Scientist: The target is a DUF2867 domain-containing protein from Herbaspirillum: MKTPSAHLVDTDAALLQALPGAGFADAFRITLSDEQARQSAAQLAEQMFRRAPSWVTLLVSIRNRAVAVFGLRAADMQVGDDRHSGVAGFPIIAQSDDMVQLGFDDKHLDFRVWVRRDAATPTSPAQLTLTTAVRTKQLLGRAYLGVIMPFHRCIVPAMLNRLRS

The starting minibinder is: DEFDRNLERAEELMERALEAIARGGYTREAYEREYEELRSNPFFRKYIDPSEFERSKELFLSAR

A model of the two together, with the target as the first chain:
Amino acid sequence: MKTPSAHLVDTDAALLQALPGAGFADAFRITLSDEQARQSAAQLAEQMFRRAPSWVTLLVSIRNRAVAVFGLRAADMQVGDDRHSGVAGFPIIAQSDDMVQLGFDDKHLDFRVWVRRDAATPTSPAQLTLTTAVRTKQLLGRAYLGVIMPFHRCIVPAMLNRLRS
Amino acid sequence: DEFDRNLERAEELMERALEAIARGGYTREAYEREYEELRSNPFFRKYIDPSEFERSKELFLSAR
């Protein structure tokens, strides 16, 4: 039988110290099976994401589009990179067996994602929590956040639910 | 399969919106239309919180 669906939980204030002044933060949680609880946070994150979330890939490609335009004006450069977003990994800031911190800084916004595995306790099952925090730096970053937020609220729980056995 | 298709559709809508914002052509009407597509999708319907629409709209409009 499947575990309960992903659900919204309060954010861990200690994590948010890594991004002071973040205007957006949320967290979603699922219960892990015993088998999943033996996997590292990085392994669980890889299963959940399969690849970087598309909005991260899009922000990177917008930045890379400016580089490609400059490269086109340099006569001796080749641009064959509708696929430059094929840079595979989610940028990893830090990891341990029980937590992965992902994210990047951009001129429009900074963001962080934490994937944390908590072992079972006598009063709660093993669990996986995905926490997101975003700090906007420019007006365009605020527009991006305004668009991303409702999609994020649909996409993240869907990705966590992918782990439900 | 149905899970993957729905996730891909939501990502496609988001990518289109972000590209349009970057180009300066994303309208309030397009924003509302795309959110309605998410809200009407039975797969995602349980995750959409009406207060988040209002917060998102405020963030988007304040950047214009």

Colleague: All structures and binding effects here are predicted from computer-built interfaces, not measured.

Scientist: Take isoleucine in place of the binder's Phe3, which touches target Ala158 and Arg162, and glutamine in place of Glu19, which grazes target Arg65. Is that a better binder?

Colleague: Yes, it's predicted to be, and becomes the parent for further replacements. Ile3 keeps Arg162 and Gln19 settles against Arg65; either could explain the gain.

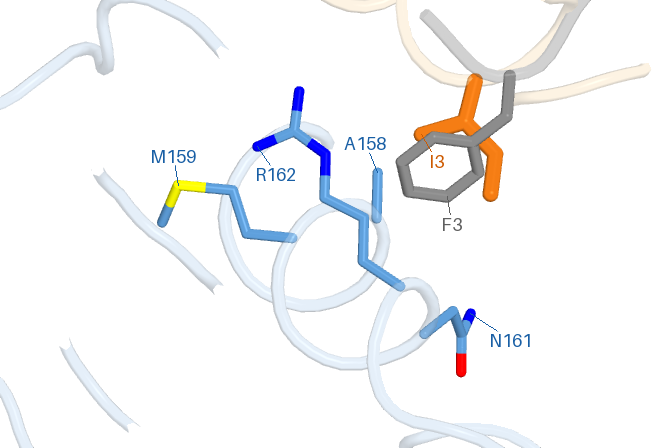
Isoleucine (orange) in place of Phe3 (gray), with target Ala158 and Arg162 (blue). Only one of the repeated predictions is pictured each time, with dashes for its possible hydrogen bonds; the text follows the consensus of the predictions, so the two can differ.

Scientist: How does phenylalanine in place of both Ala10 and Leu18 rank? Ala10 touches target Ile155; Leu18 meets target Ile62, Tyr144, Val147 and Ile148.

Colleague: Far below the parent, with no reliable predicted pose. These sites may lack room for rings.

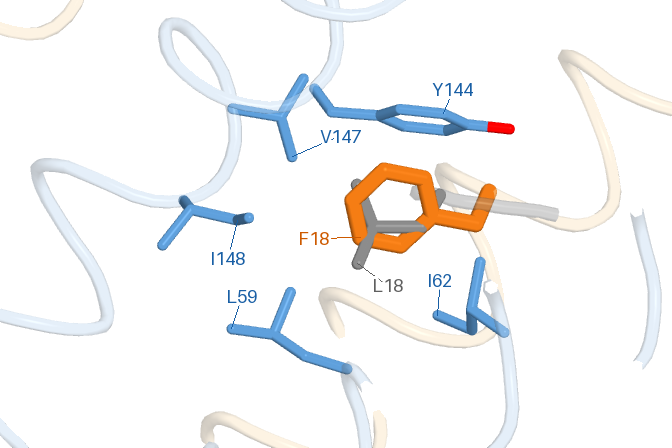
Phenylalanine in place of Leu18, overlaid on the parent's pose, with target Tyr144 and Ile148.

Scientist: Does affinity improve with glutamine in place of Met14, valine in place of Ile21 and proline in place of Lys46? On the target, Met14 touches Trp55, Leu58, Ile148 and Phe151, Ile21 touches Tyr144 and Val147, and Lys46 hydrogen-bonds to Ser5.

Colleague: Yes, predicted affinity improves, making this the parent. Gln14 keeps Trp55 and Phe151, Val21 keeps Tyr144, and Pro46 has no lasting partner. These sparser contacts don't explain the gain.

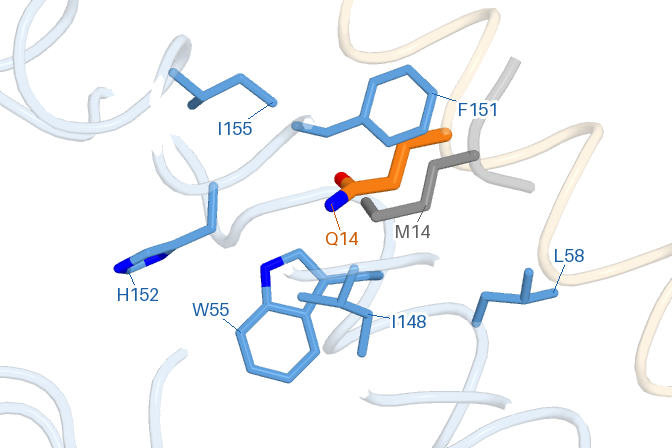
Glutamine in place of Met14, with target Trp55 and Phe151.

Scientist: Do isoleucine in place of Val21, phenylalanine in place of Glu34 and alanine in place of Leu38 undermine binding? Val21 touches target Tyr144; the others touch target Phe151, with Leu38 also covering Pro150 and Cys154.

Colleague: Yes, severely in the prediction, leaving no dependable pose. Ile21 is tolerated in earlier designs, so I suspect the added ring or lost leucine packing.

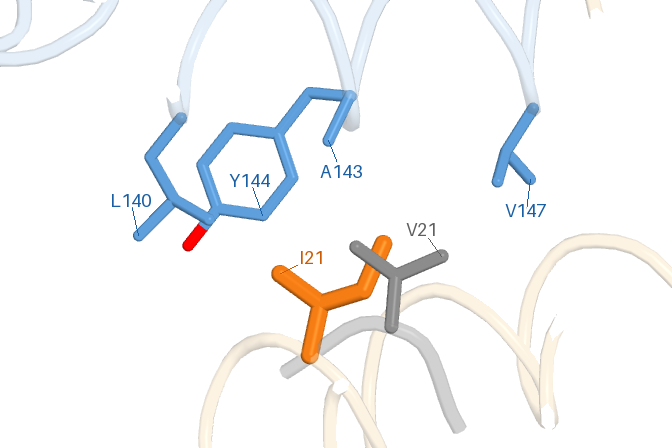
Isoleucine in place of Val21, with target Tyr144 and Val147.

Scientist: Does a variant with leucine in place of Ile3, phenylalanine in place of Val21 and isoleucine in place of Phe44 bind less well? Their target partners include Arg162, Tyr144 and Cys154, respectively.

Colleague: Yes, it's expected to bind far less well, and its placement is uncertain. Crowding by Phe21 is one possible cause.

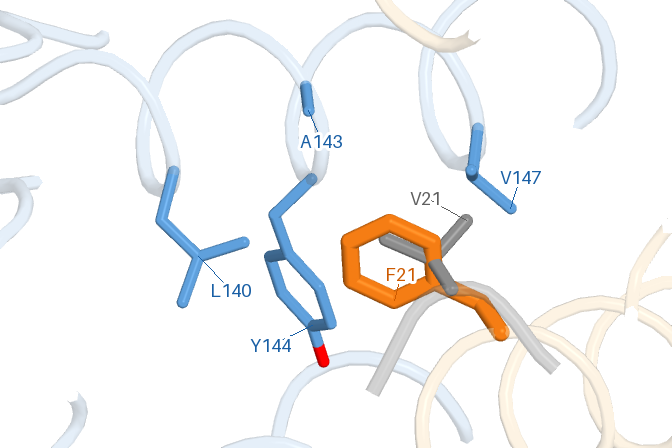
Phenylalanine in place of Val21, with target Ala143 and Tyr144.

Scientist: Isoleucine in place of Leu7, methionine in place of Gln14, glutamine in place of Glu52: good idea or bad? Leu7 touches target Ile155, Ala158 and Met159, Gln14 meets target Trp55 and Phe151, and Glu52 salt-bridges target Arg153.

Colleague: Good: computed affinity rises, and this becomes the parent. Ile7 loses Ile155 and Gln52 loses the bridge, but Met14 regains target Ile148. Methionine plausibly suits that nonpolar patch better.

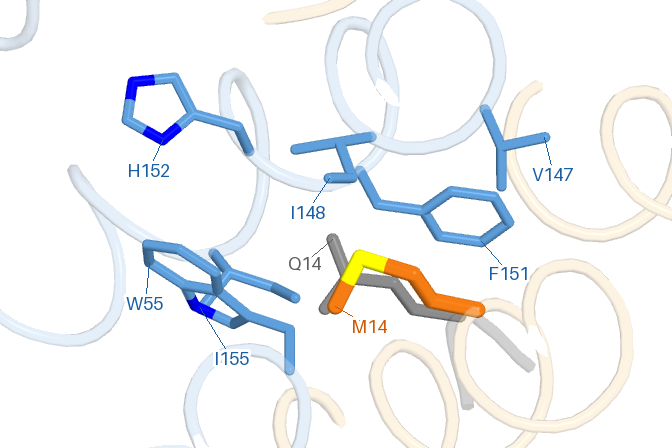
Methionine in place of Gln14, with target Trp55, Ile148 and Phe151.

Scientist: Consider valine in place of Ile7, methionine in place of Ala22, lysine in place of Tyr47 and tyrosine in place of Ala63. On the target, Ile7 touches Met159, Ala22 grazes Ile62, Ala63 meets Arg142, and Tyr47 covers Pro157 while hydrogen-bonding to Asn161 and Ala6's backbone. A better binder?

Colleague: No, a poorer one by prediction. Met22 reaches Ile62 and Tyr63 reaches target Leu140, but Val7 makes only glancing contact and Lys47 disengages. Those losses probably dominate.

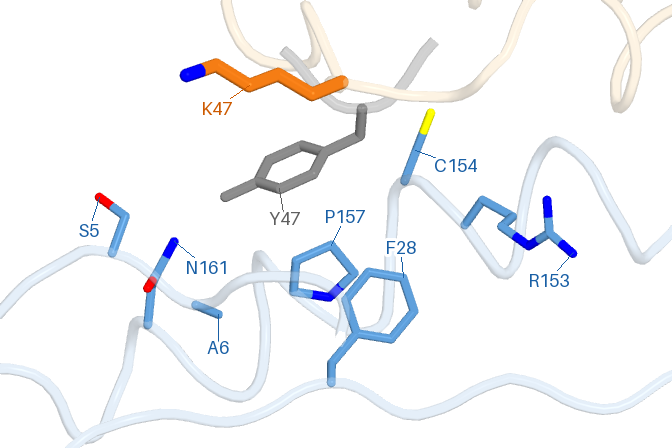
Lysine in place of Tyr47, with target Ala6, Pro157 and Asn161.

Scientist: Where do aspartate in place of both Glu11 and Leu13, plus serine in place of Asp49, rank? Glu11 hydrogen-bonds to target Ser54, Leu13 touches target Phe151, and Asp49 has no regular partner.

Colleague: Far below the parent, without a convincing modelled pose. Putting charge against Phe151 is probably costly.

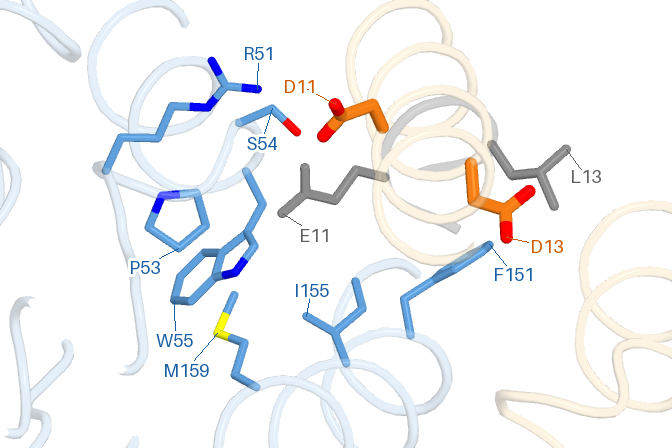
Aspartate in place of Glu11 and Leu13, overlaid on the parent's pose, with target Ser54 and Phe151.

Scientist: Does affinity rise with phenylalanine in place of Ile3, glutamate in place of both Gln19 and Gln52, and asparagine in place of Ser56? Their respective target partners include Arg162, Leu58 (faintly), Arg153 and Pro150.

Colleague: No, predicted affinity falls, although Glu52 restores the salt bridge. Asn56 only skims the surface, and binder Ile7 trades target Ala158 and Met159 for Ile155, suggesting disturbed packing.

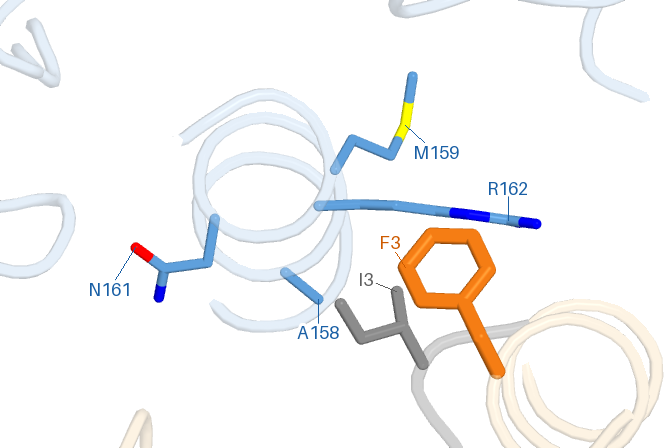
Phenylalanine in place of Ile3, with target Ala158, Met159 and Arg162.

Scientist: Is the parent undermined by phenylalanine in place of Gln19, histidine in place of Ile48 and glutamate in place of Leu59? The first two graze target Leu58 and Cys154, respectively; Leu59 touches target Arg142, Leu145 and Gly146.

Colleague: No, predicted binding keeps pace, and the parent stays. Glu59 salt-bridges Arg142 but loses Leu145, while His48 disengages; the effects may cancel.

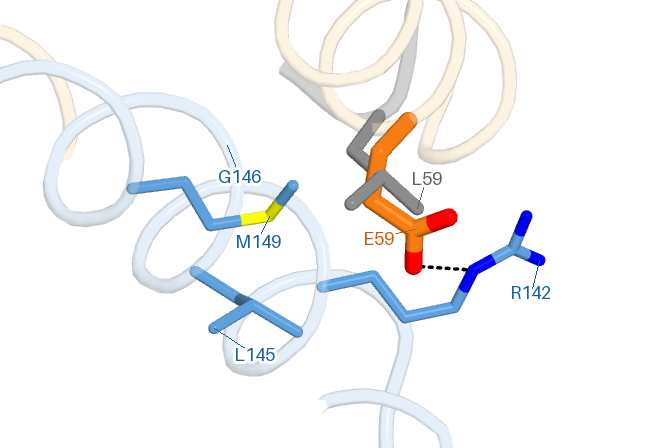
Glutamate in place of Leu59, with target Arg142 and Leu145.

Scientist: Take valine in place of Ile3, phenylalanine in place of Ile7, leucine in place of Phe44 and glutamine in place of Ala63. Both isoleucines touch target Ala158, Phe44 meets target Cys154, and Ala63 meets target Ala143. Does it bind less well?

Colleague: Yes, predicted binding is far weaker. Phe7 may be too bulky, but without a trustworthy pose the cause stays open.

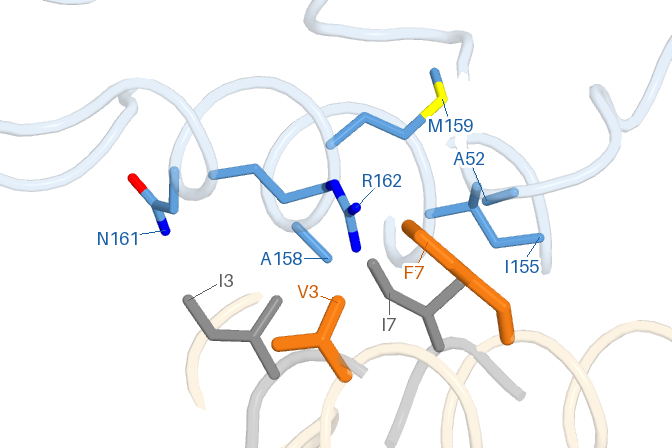
Phenylalanine in place of Ile7 and valine in place of Ile3, with target Ala158 and Met159.

Scientist: Leucine in place of Ile7, glutamine in place of Glu15, glutamate in place of both Gln19 and Gln52: good or bad? On the target, Ile7 touches Ala158 and Met159, Glu15 touches Ser54 and Leu58, Gln19 grazes Leu58, and Gln52 meets Arg153.

Colleague: Bad; modelled binding drops despite salt bridges to target Arg65 and Arg153. Gln15 loses Ser54, and binder Tyr47 loses its bond to target Ala6. The new charge pairs may not repay those losses.

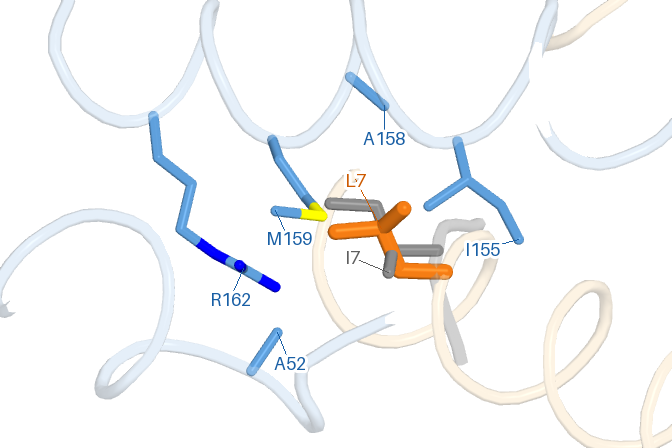
Leucine in place of Ile7, with target Ile155, Ala158 and Met159.

Scientist: Is the binder better with phenylalanine in place of Ile3, arginine in place of Ala10, isoleucine in place of Glu11 and lysine in place of Leu18? Their target partners include Arg162, Ile155, Ser54 and Ile148, respectively.

Colleague: No, it's predicted to be far poorer, with no settled pose. Arg10 and Lys18 probably force charges into nonpolar packing.

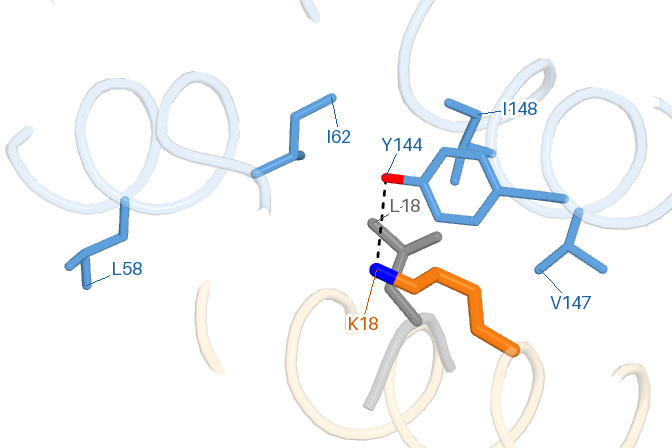
Lysine in place of Leu18, with target Tyr144, Val147 and Ile148.

Scientist: How do valine in place of Ile7, arginine in place of Ala17 and methionine in place of Tyr47 rank? Ile7 touches target Met159, Ala17 touches target Val147, and Tyr47 hydrogen-bonds to target Ala6 and Asn161.

Colleague: Far below the parent in predicted binding. The pose shifts, bringing Val7 to target Ser54 and Ile155, and both Arg17 and Met47 to target Phe151. Losing tyrosine's hydrogen bonds may contribute.

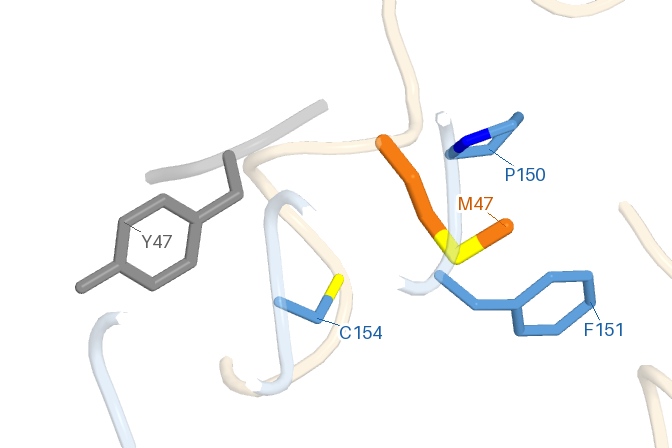
Methionine in place of Tyr47, the parent overlaid on the new pose, with target Pro150, Phe151 and Cys154.

Scientist: Phe60 lies against target Ala143, Gly146 and Val147. Does tryptophan in place of Phe60 give better affinity?

Colleague: Yes, better predicted affinity from this replacement alone, so it becomes the parent. Trp60 keeps the same partners; its broader ring probably covers the surface left open by glycine more fully.

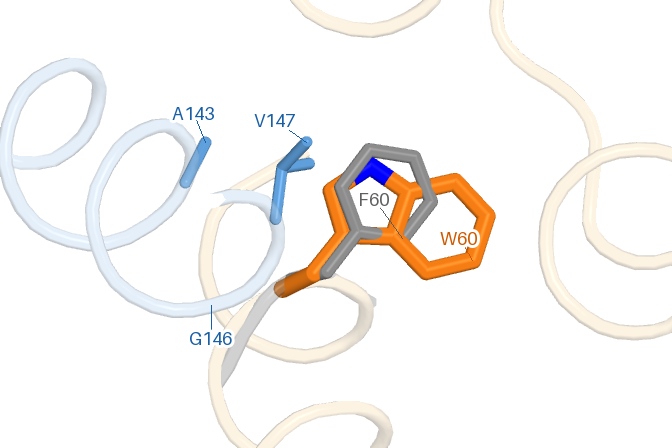
Tryptophan in place of Phe60, with target Ala143, Gly146 and Val147.

Scientist: Take phenylalanine in place of both Ile3 and Leu59, serine in place of Glu11 and lysine in place of Pro46. On the target, Ile3 touches Ala158, Asn161 and Arg162, Leu59 touches Arg142, Leu145 and Gly146, and Glu11 meets Ser54; Pro46 has no stable partner. Does that undermine binding?

Colleague: No, it's predicted to build on the parent, and succeeds it. In a shifted pose, Phe3 adds target Arg51 and Met159, Phe59 adds target Met149, and Ser11 hydrogen-bonds to target Trp55's backbone. Lys46 stays free. Wider packing and the new bond may both help.

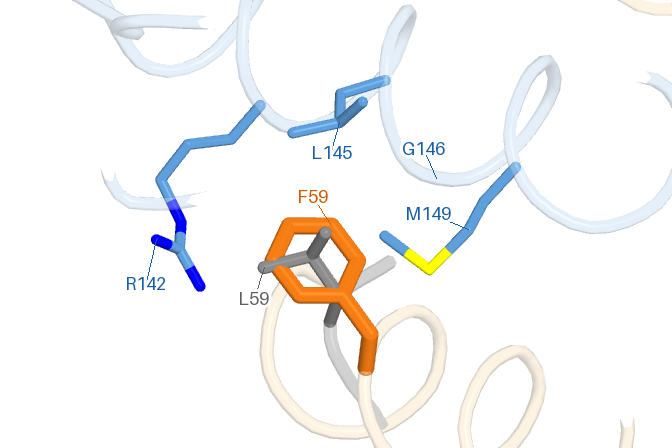
Phenylalanine in place of Leu59, the parent overlaid on the new pose, with target Leu145 and Met149.

Scientist: With tyrosine in place of both Phe3 and Phe59, which hold those contacts, and histidine in place of the unengaged Arg23, does it bind less well?

Colleague: Yes, far less well by prediction, though Tyr3 and Tyr59 hydrogen-bond to the backbones of target Arg51 and Gly23, respectively. Binder Gln52 loses its bonds to target Asp26 and Arg153, and binder Arg55 nears the like-charged Arg153. Accommodating the hydroxyls may cost more than it returns.

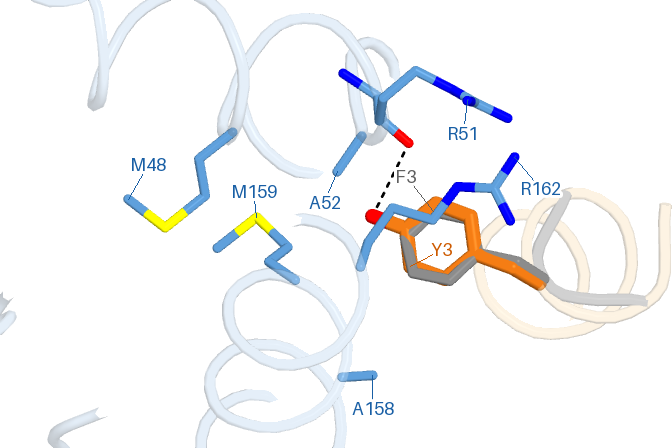
Tyrosine in place of Phe3, with target Arg51, Met159 and Arg162.

Scientist: Which design comes out best?

Colleague: The current parent, predicted to bind far better than the start. It carries forward Ile7, Ser11, Gln19, Val21, Gln52, Phe59 and Trp60: DEFDRNIERASELMERALQAVARGGYTREAYEREYEELRSNPFFRKYIDPSQFERSKEFWLSAR

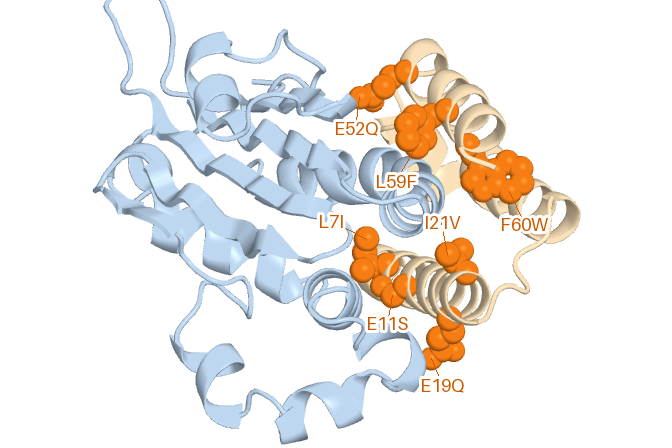
The final complex, target pale blue and binder pale orange, with side chains that differ from the start as orange spheres.

Scientist: What does this target want from a binder?

Colleague: The predictions favor nonpolar side chains on the binder's first helix: small Ala10 and Ala17, with Leu13, Met14, Leu18 and Val21, against the target patch around Trp55, Tyr144, Val147 and Phe151. Binder Ile7 and Phe3 extend that face toward target Ile155 and Met159, though the preference at position 3 seems to depend on context. Binder Leu38, Phe44 and Tyr47 cover the target from Pro150 to Asn161.

They also favor aromatic rings at binder positions 59 and 60 over target Gly146, and neutral polar residues at 11 and 52. Only Trp60's benefit is isolated.

They disfavor variants that put charge or bulky rings into the first helix's central packing, remove Leu38 or Tyr47, or add hydroxyls to Phe3 and Phe59. Extra salt bridges and hydrogen bonds don't reliably improve predicted binding.